# Mutating a minibinder against a SLAP domain-containing protein

The site on this SLAP domain-containing protein from Bacillus taeanensis mixes nonpolar side chains with charged groups and exposed backbone. A binder has to cover the greasy patches while finding partners for the polar groups it shields from water. All structures and binding effects here are computed estimates that would need confirming by experiment.

Target sequence: MMKQELVYEPTWKRVLSEQDHDLIEKIFERTPPPTEGEIQFIPIRAAYNHRGDLIATALIQNSKNSSFSVYELTLIYKENGTELAKHVFTIPRLHIPPHTTMPWSFLFPKEAQDKKASLIEWELVWEPAMKG

Starting minibinder, 76 residues: QKLSKKDEKLLKDFEKDFKKYKKENGGNPSDVLSFLASKYAPLPLSKDVIDAFLLFFKEQGYSSFEVFYYFPELLQ

Here is the predicted structure of the unmutated complex.
């Protein structure tokens, strides 16, 4: 029986406010049991900043028996099946151990955005390798 | 590692700008963060200064998500 563990990247752990820590824990506790062997993104919040960047904060749920690293990872921000932004991420400081859930904020710069987002009922999907 | 004199002055200016902006424009978190990001994000911020800014916002009671959203350079 492989339970998910909630873990924070060191900077997040040091600076995360108690209110946000509690919010993340509540969302993690309410997350349905994972599908074994998958990487899933659980939405927390999305917003625009003053420069027009789209920031999507999500739990990264690694349900594999191996670590997941964010290296040249293509993420797509979608609303109602429509792709609104797409960007490639490499985040060397982020390593997600097996059966571990970690929060992260993904910034989609303005040039990576196709259409204005409503920020309601969104999802992040990743483009796996061309096999499978 | 100890803050340099340059970094100490930068943090002091940052705190002054924070207090002045709030006094003159109100304390709306997104507005305060957006203002400070516009002024300080373009500067070459050392790791020690970035850590000091993050701790300053935590001490002021800011939501970490708001800090990350409006001043994402602090997570770089």
């Amino acid at each position: 029986m492989m339970k998910q563990e909630l873990v924070y990247e060191p900077t997040w752990k040091r600076v995360l406010s108690e209110q946000d820590h509690d919010l993340i824990e509540k969302i993690f506790e309410r997350t349905p049991p994972p599908t074994e062997g998958e990487i899933q993104f659980i939405p927390i919040r999305a917003a625009y900043n003053h420069r027009g960047d789209l920031i999507a904060t999500a739990l990264i749920q690694n349900s594999k028996n191996s670590s997941f690293s964010v290296y040249e990872l293509t993420l797509i921000y979608k609303e109602n099946g429509t792709e609104l932004a797409k960007h490639v991420f490499t985040i060397p400081r982020l390593h997600i151990p097996p059966h571990t859930t970690m929060p992260w904020s993904f910034l989609f710069p303005k040039e990576a955005q196709d259409k204005k987002a409503s920020l309601i009922e969104w999802e992040l999907v990743w483009e796996p390798a061309m096999k499978g | 590692q100890k803050l340099s004199k340059k970094d100490e002055k930068l943090l002091k200016d940052f705190e002054k700008d924070f207090k002045k902006y709030k006094k003159e424009n109100g304390g709306n978190p997104s507005d305060v963060l957006s203002f400070l990001a516009s002024k300080y994000a373009p500067l070459p911020l050392s790791k020690d200064v970035i850590d000091a800014f993050l701790l300053f916002f935590k001490e002021q009671g800011y939501s970490s998500f708001e800090v990350f959203y409006y001043f994402p350079e602090l997570l770089q």

Mutations are always in the binder, and each candidate is built on the best design so far.

## 1. F68->E, Y70->F, E73->Q

Binder F68 and Y70, in helix 4, rest against target W12 and V15 and against target N49, respectively. Loop residue E73 forms a salt bridge with target R51. If these mutations were made, binding would probably be compromised.

No reliable binding geometry emerges. A carboxylate facing nonpolar groups may be costly, but the mutations cannot be judged separately.

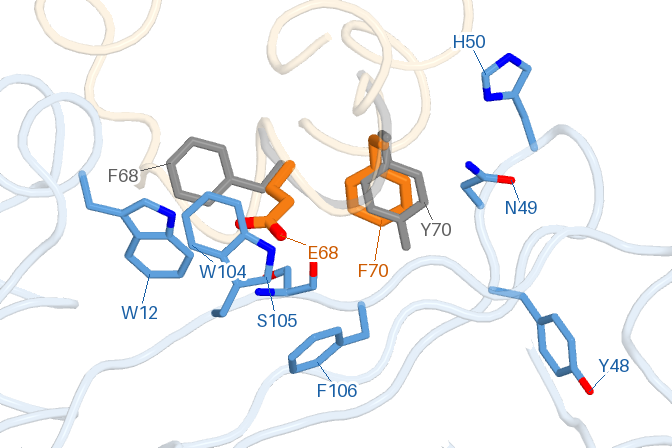
F68->E and Y70->F are laid onto the earlier design's pose near target W12, N49 and H50, with old side chains gray, new ones orange and target residues blue. Here and below, any dashes link polar atoms that lie close in one sampled model; the text counts only contacts that most of the models share.

## 2. F65->Y

In helix 4, binder F65 nestles among target W12, D20, L23, I24, I44 and T57, and its backbone hydrogen-bonds to D20. The variant has lower predicted affinity than the best design so far.

Its placement is uncertain. The added hydroxyl may fit poorly in these largely nonpolar surroundings.

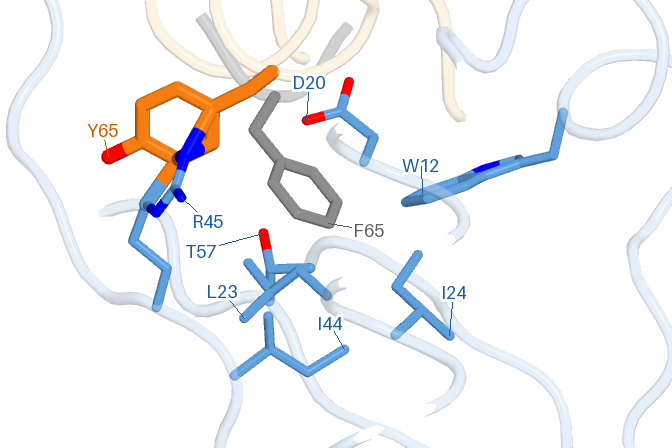
F65->Y is shown among target W12, D20, L23, I24 and I44.

## 3. E73->L

Binder E73 pairs with target R51 from the loop after helix 4. With leucine here, predicted binding goes down.

The new contacts are unresolved, but leucine cannot form a salt bridge, which plausibly accounts for the loss.

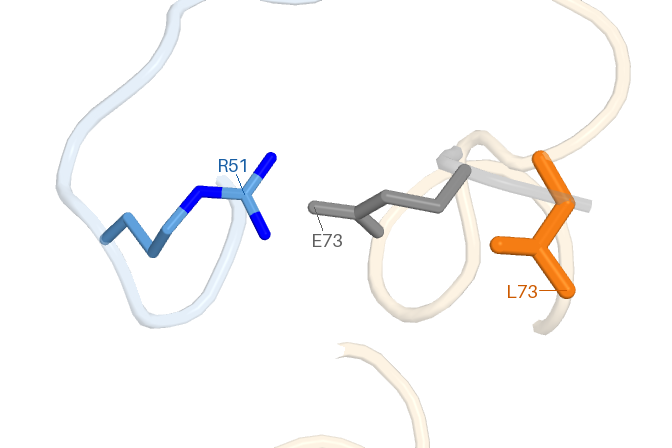
E73->L is shown beside target R51.

## 4. S34->E, K58->M, Y70->D

Binder S34, in helix 2, touches target H50, and binder Y70 touches target N49. In helix 3, K58 hydrogen-bonds to the target R14 backbone and leans on V15. In the modelled complex, this variant binds less favorably than the best design so far.

No dependable arrangement is found. Losing the lysine's hydrogen bond or adding negative charge could each contribute.

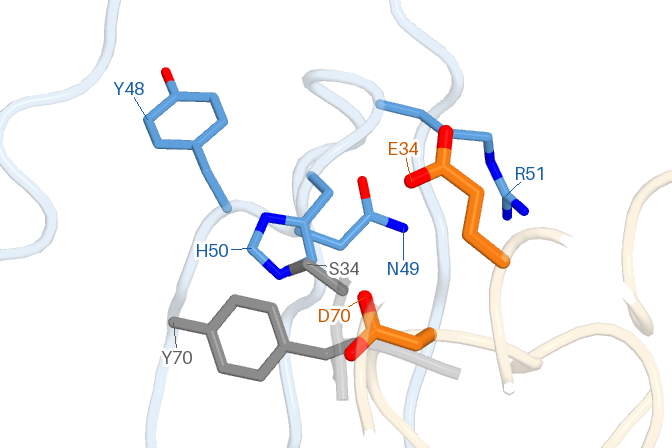
Y70->D and S34->E appear near target Y48, N49, H50 and R51.

## 5. L54->D, F65->L

Binder L54, in helix 3, covers target V15, while F65 occupies the patch around target W12 and I44. Making both mutations would probably weaken binding.

The complex cannot be placed with confidence. Aspartate against valine is a plausible liability, and the leucine's own effect is unknown.

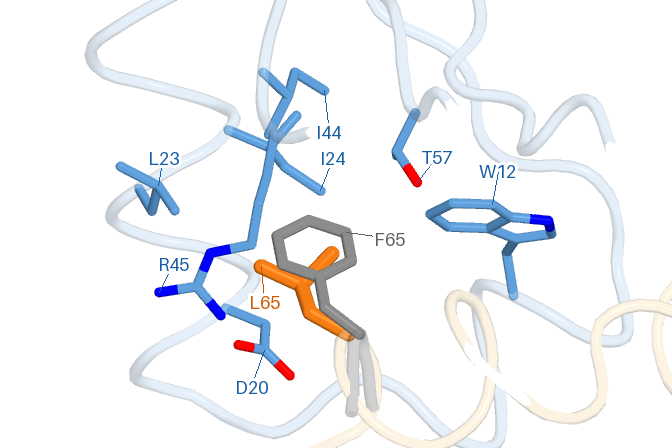
F65->L is shown among target W12, D20, I44 and R45.

## 6. S63->F, F65->M, Q76->N

Binder S63, just before helix 4, hydrogen-bonds to target D20. F65 sits against the target's W12 patch, and terminal Q76 only grazes target R93. Computed affinity is lower than for the best design so far.

The bound geometry is unclear. Phenylalanine cannot replace the serine's hydrogen bond, which is one possible cause.

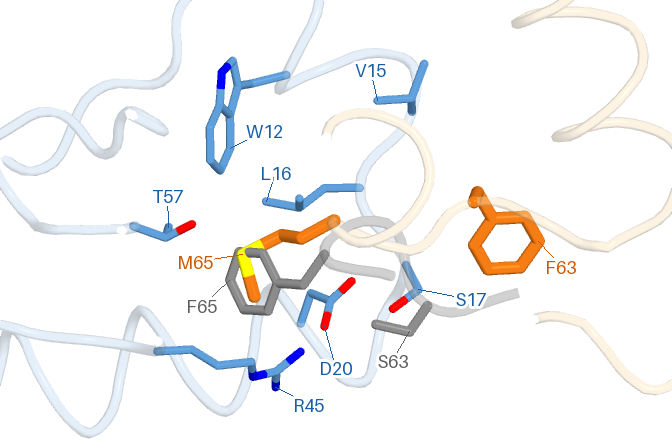
F65->M and S63->F appear near target W12, S17 and D20.

## 7. L54->M, S63->N

Binder L54 contacts target V15, and binder S63 bonds to target D20. With this pair of mutations, expected binding drops.

There is no trustworthy model of the new contacts. Both substitutions keep the general chemistry, so side-chain shape may matter at one or both positions.

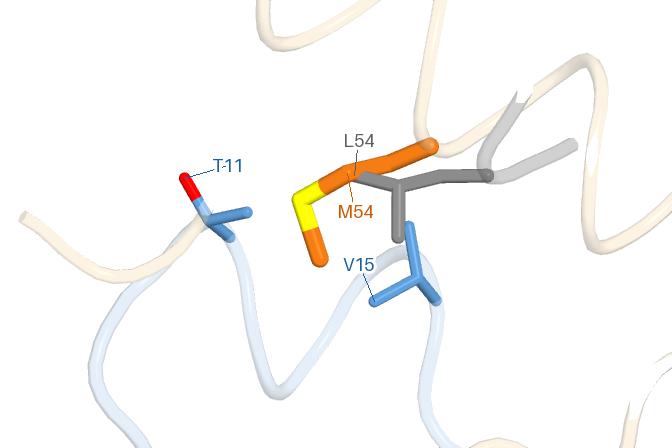
L54->M is shown near target T11 and V15.

## 8. A37->V, F68->I, Y69->F

Binder A37, in helix 2, brushes target H50, and F68 covers target W12 and V15. In helix 4, Y69 lies against target R45, A47 and I55, hydrogen-bonding to T57 and the R45 backbone, while its own backbone bonds to target N49. The modelled variant binds less favorably than the best design so far.

Its position is unresolved. Removing the tyrosine hydroxyl without supplying another polar group may hurt, as may placing beta-branched residues in helices.

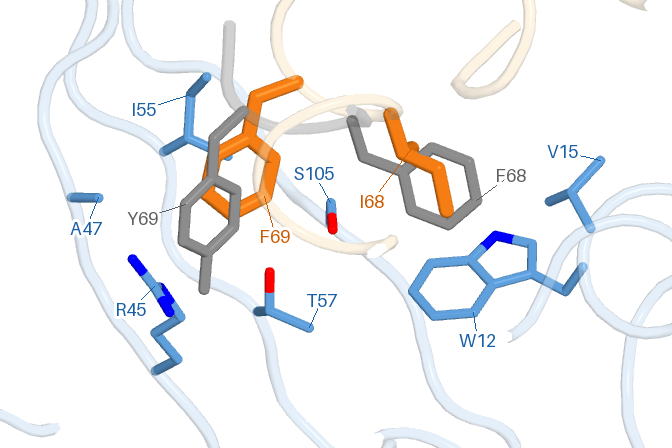
Y69->F and F68->I appear with target W12, V15, R45 and T57.

## 9. A37->R, K58->V, F65->Y

Binder A37 lies at the edge of target H50, K58 bonds to the target R14 backbone, and F65 fills the patch beside target W12. If all three were mutated, binding would probably suffer.

New contacts cannot be assigned. F65->Y is unfavorable alone and may be enough to explain this. The starting design remains the best design so far.

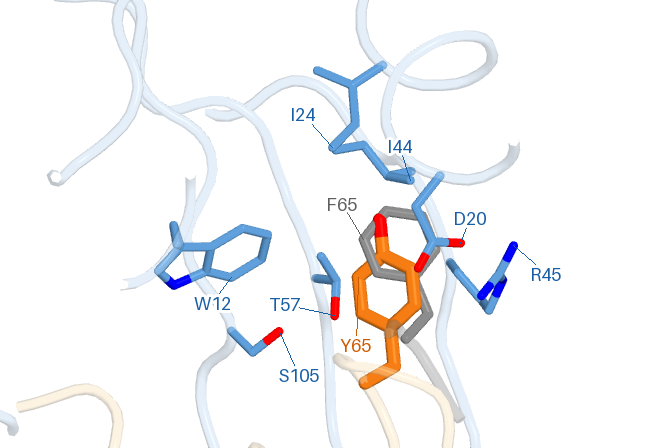
F65->Y is shown with target W12, D20, I24 and I44.

## 10. D51->E

Binder D51, in helix 3, forms a salt bridge with target R14. The variant's predicted affinity is similar to that of the best design so far.

The longer glutamate keeps the bridge and also lies along target R14, while binder F68 loses contact with target V15. These changes may cancel, and the candidate is not kept.

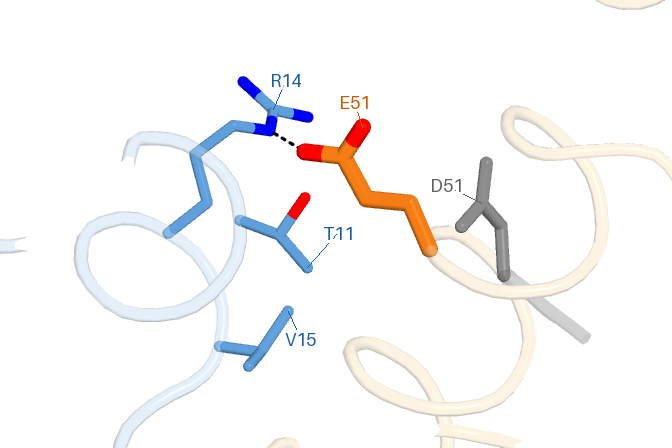
D51->E is shown near target T11, R14 and V15.

## 11. S34->A

Binder S34 rests against target H50 from helix 2. With alanine here, predicted binding goes up.

A34 touches the same histidine, so the contacts do not explain the gain. Alanine may stabilize the helix or avoid the cost of burying a hydroxyl. S34->A is carried forward.

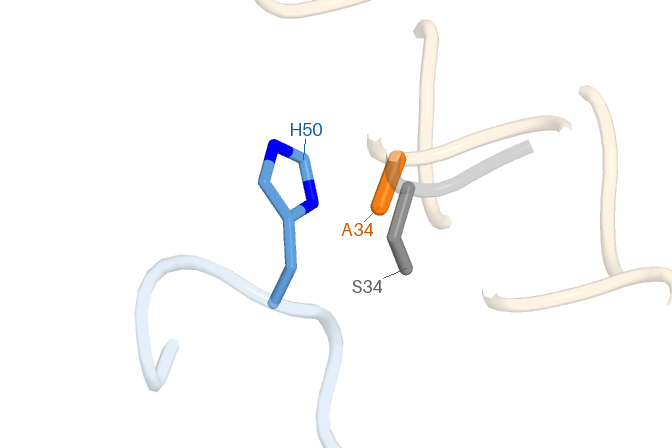
S34->A is shown beside target H50.

## 12. K47->L, F65->L, Y69->D

Binder K47, in helix 3, has no lasting target contact. F65 touches target W12, D20, I24, I44 and T57. Y69 lies against target R45, A47 and I55, with hydrogen bonds to R45, N49 and T57. In the modelled complex, this variant binds far more favorably than the best design so far.

D69 gives up the tyrosine's side-chain hydrogen bonds and forms a salt bridge with target R45, keeping the I55 contact and the backbone bond to N49. L65 touches target W12, D20 and R45, and its backbone now bonds to R45 as well as D20. L47 still makes no steady contact. Elsewhere, binder L55 reaches target V15, and K58 shifts its hydrogen bond from the target R14 backbone to that of L16, which it now also rests against.

Better pairing with target R45 is a likely reason, though no mutation is isolated. F65->L also appears in the unfavorable candidate 5, so the accompanying mutations seem to matter. All three are carried forward.

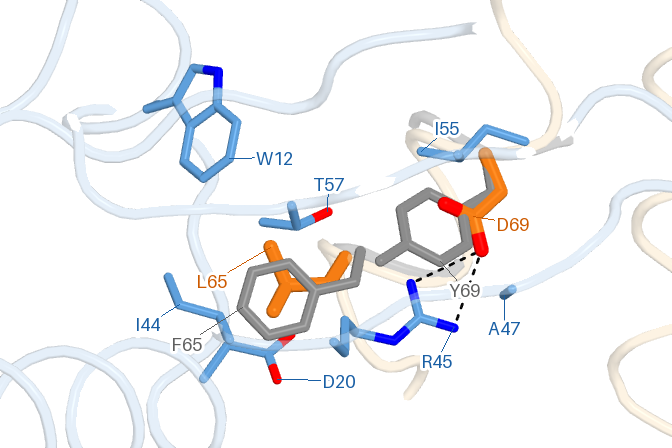
F65->L and Y69->D appear with target W12, D20, R45 and I55.

## 13. L55->I, S64->T

Binder L55, in helix 3, contacts target V15. S64, at the start of helix 4, touches target L16 and hydrogen-bonds to D20 and the V15 and S17 backbones. These mutations would probably leave binding about the same.

T64 keeps that network and adds a backbone bond to target S17, and binder L75 reaches target W12, but I55 nearly loses target V15. Gains and losses may balance, and neither mutation is kept.

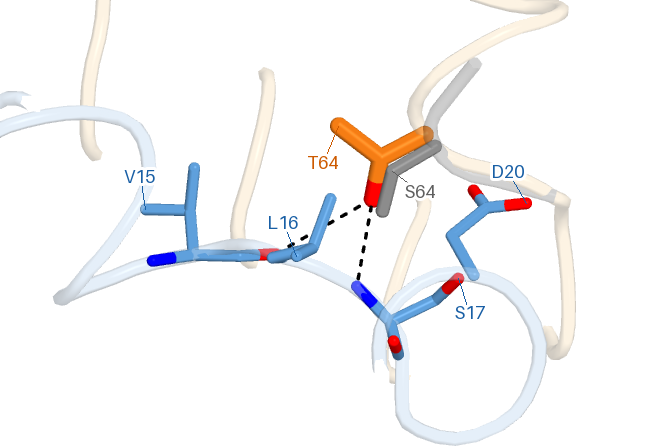
S64->T is shown with target V15, L16, S17 and D20.

## 14. D51->E, K58->R

In helix 3, binder D51 pairs with target R14, while K58 touches target L16 and S17 and bonds to the L16 backbone. Predicted affinity is higher than for the best design so far.

E51 retains the salt bridge and lies against target R14 and V15. R58 bonds to the backbones of both target R14 and L16 and touches V15 and S17. Its broad guanidinium group probably suits these neighboring carbonyls. D51->E alone is neutral on an earlier design, which suggests a role for arginine without proving it. Both mutations are carried forward.

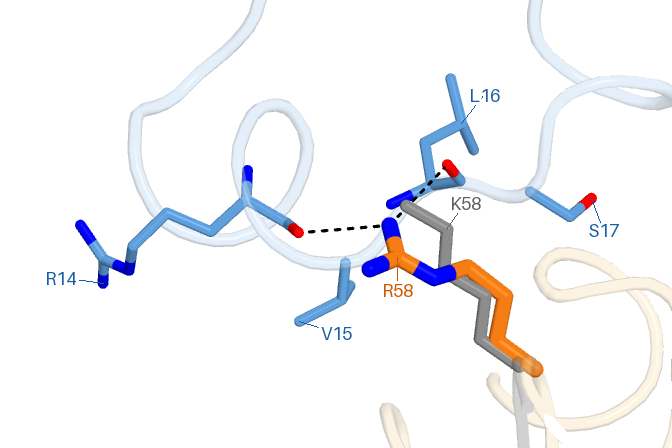
K58->R is shown beside target R14, V15, L16 and S17.

## 15. Y21->F, E24->D

Binder Y21 and E24 lie in helix 1, and neither has a persistent target contact. Predicted binding stays put.

The replacements do not engage the target either, which probably explains the result. Neither is kept.

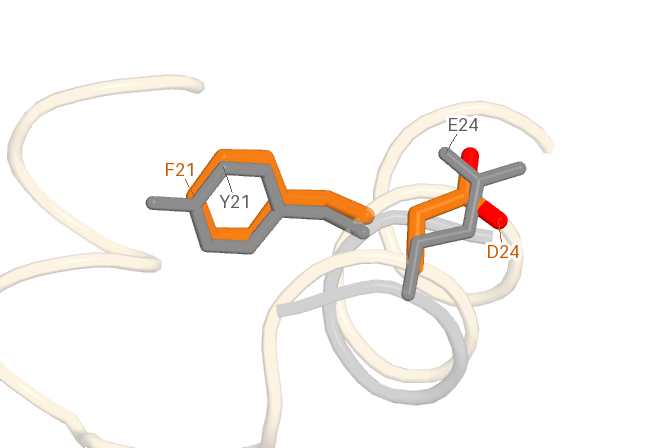
Y21->F and E24->D are shown with no target residue near enough to draw.

## 16. F68->L

Binder F68 now spans target W12, V15 and L16. In the modelled complex, the variant binds about as favorably as the best design so far.

Of these, L68 keeps only W12, while binder P72 gains contact with target L107, perhaps compensating. The mutation is not kept.

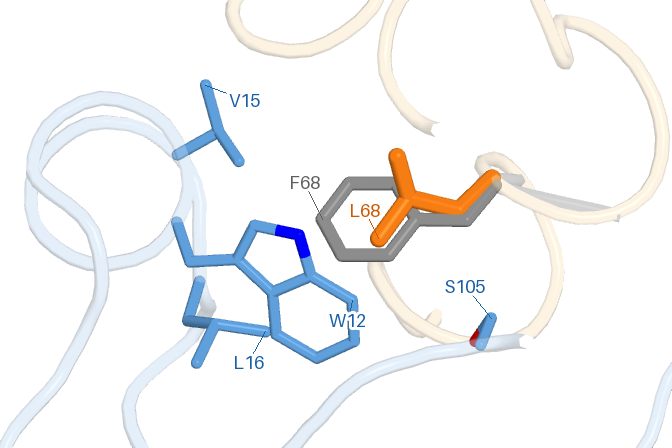
F68->L is shown near target W12, V15, L16 and S105.

## The final design and what the target wants

Candidate 14 is the overall best, with far better predicted binding than the start and a confidently modelled interface. It carries S34->A, K47->L, D51->E, K58->R, F65->L and Y69->D.

Final sequence: QKLSKKDEKLLKDFEKDFKKYKKENGGNPSDVLAFLASKYAPLPLSLDVIEAFLLFFREQGYSSLEVFDYFPELLQ

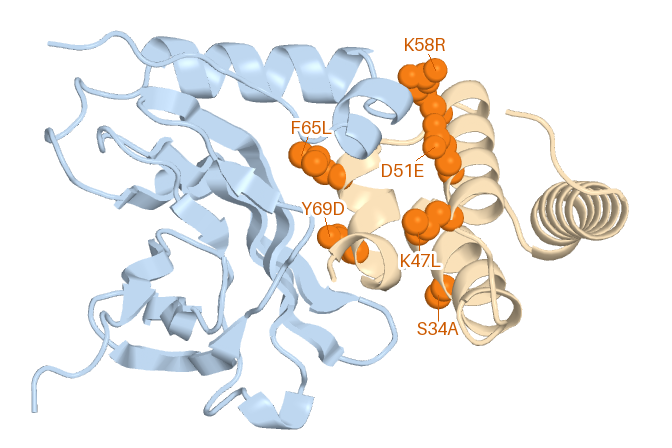
The final complex shows the target in pale blue and the binder in pale orange, with side chains that differ from the start as orange spheres.

The predictions favor an interface carried by binder helices 3 and 4. In helix 3, they favor an acid at 51 for target R14, leucines at 54 and 55 over target V15, and arginine at 58 donating hydrogen bonds to the target backbone. Small hydroxyl residues at binder 63 and 64 suit target D20 and the nearby backbone.

In helix 4, the favored design combines leucine at 65, against target W12, with aspartate at 69, paired with target R45. Either phenylalanine or leucine serves at binder 68, and in helix 2 alanine is preferred to serine at 34, beside target H50.

On the starting design, the predictions argue against tyrosine at binder 65 and leucine at 73. Acids at 54 or 68 and larger residues at 63 also look best avoided, although that evidence comes only from combined mutations.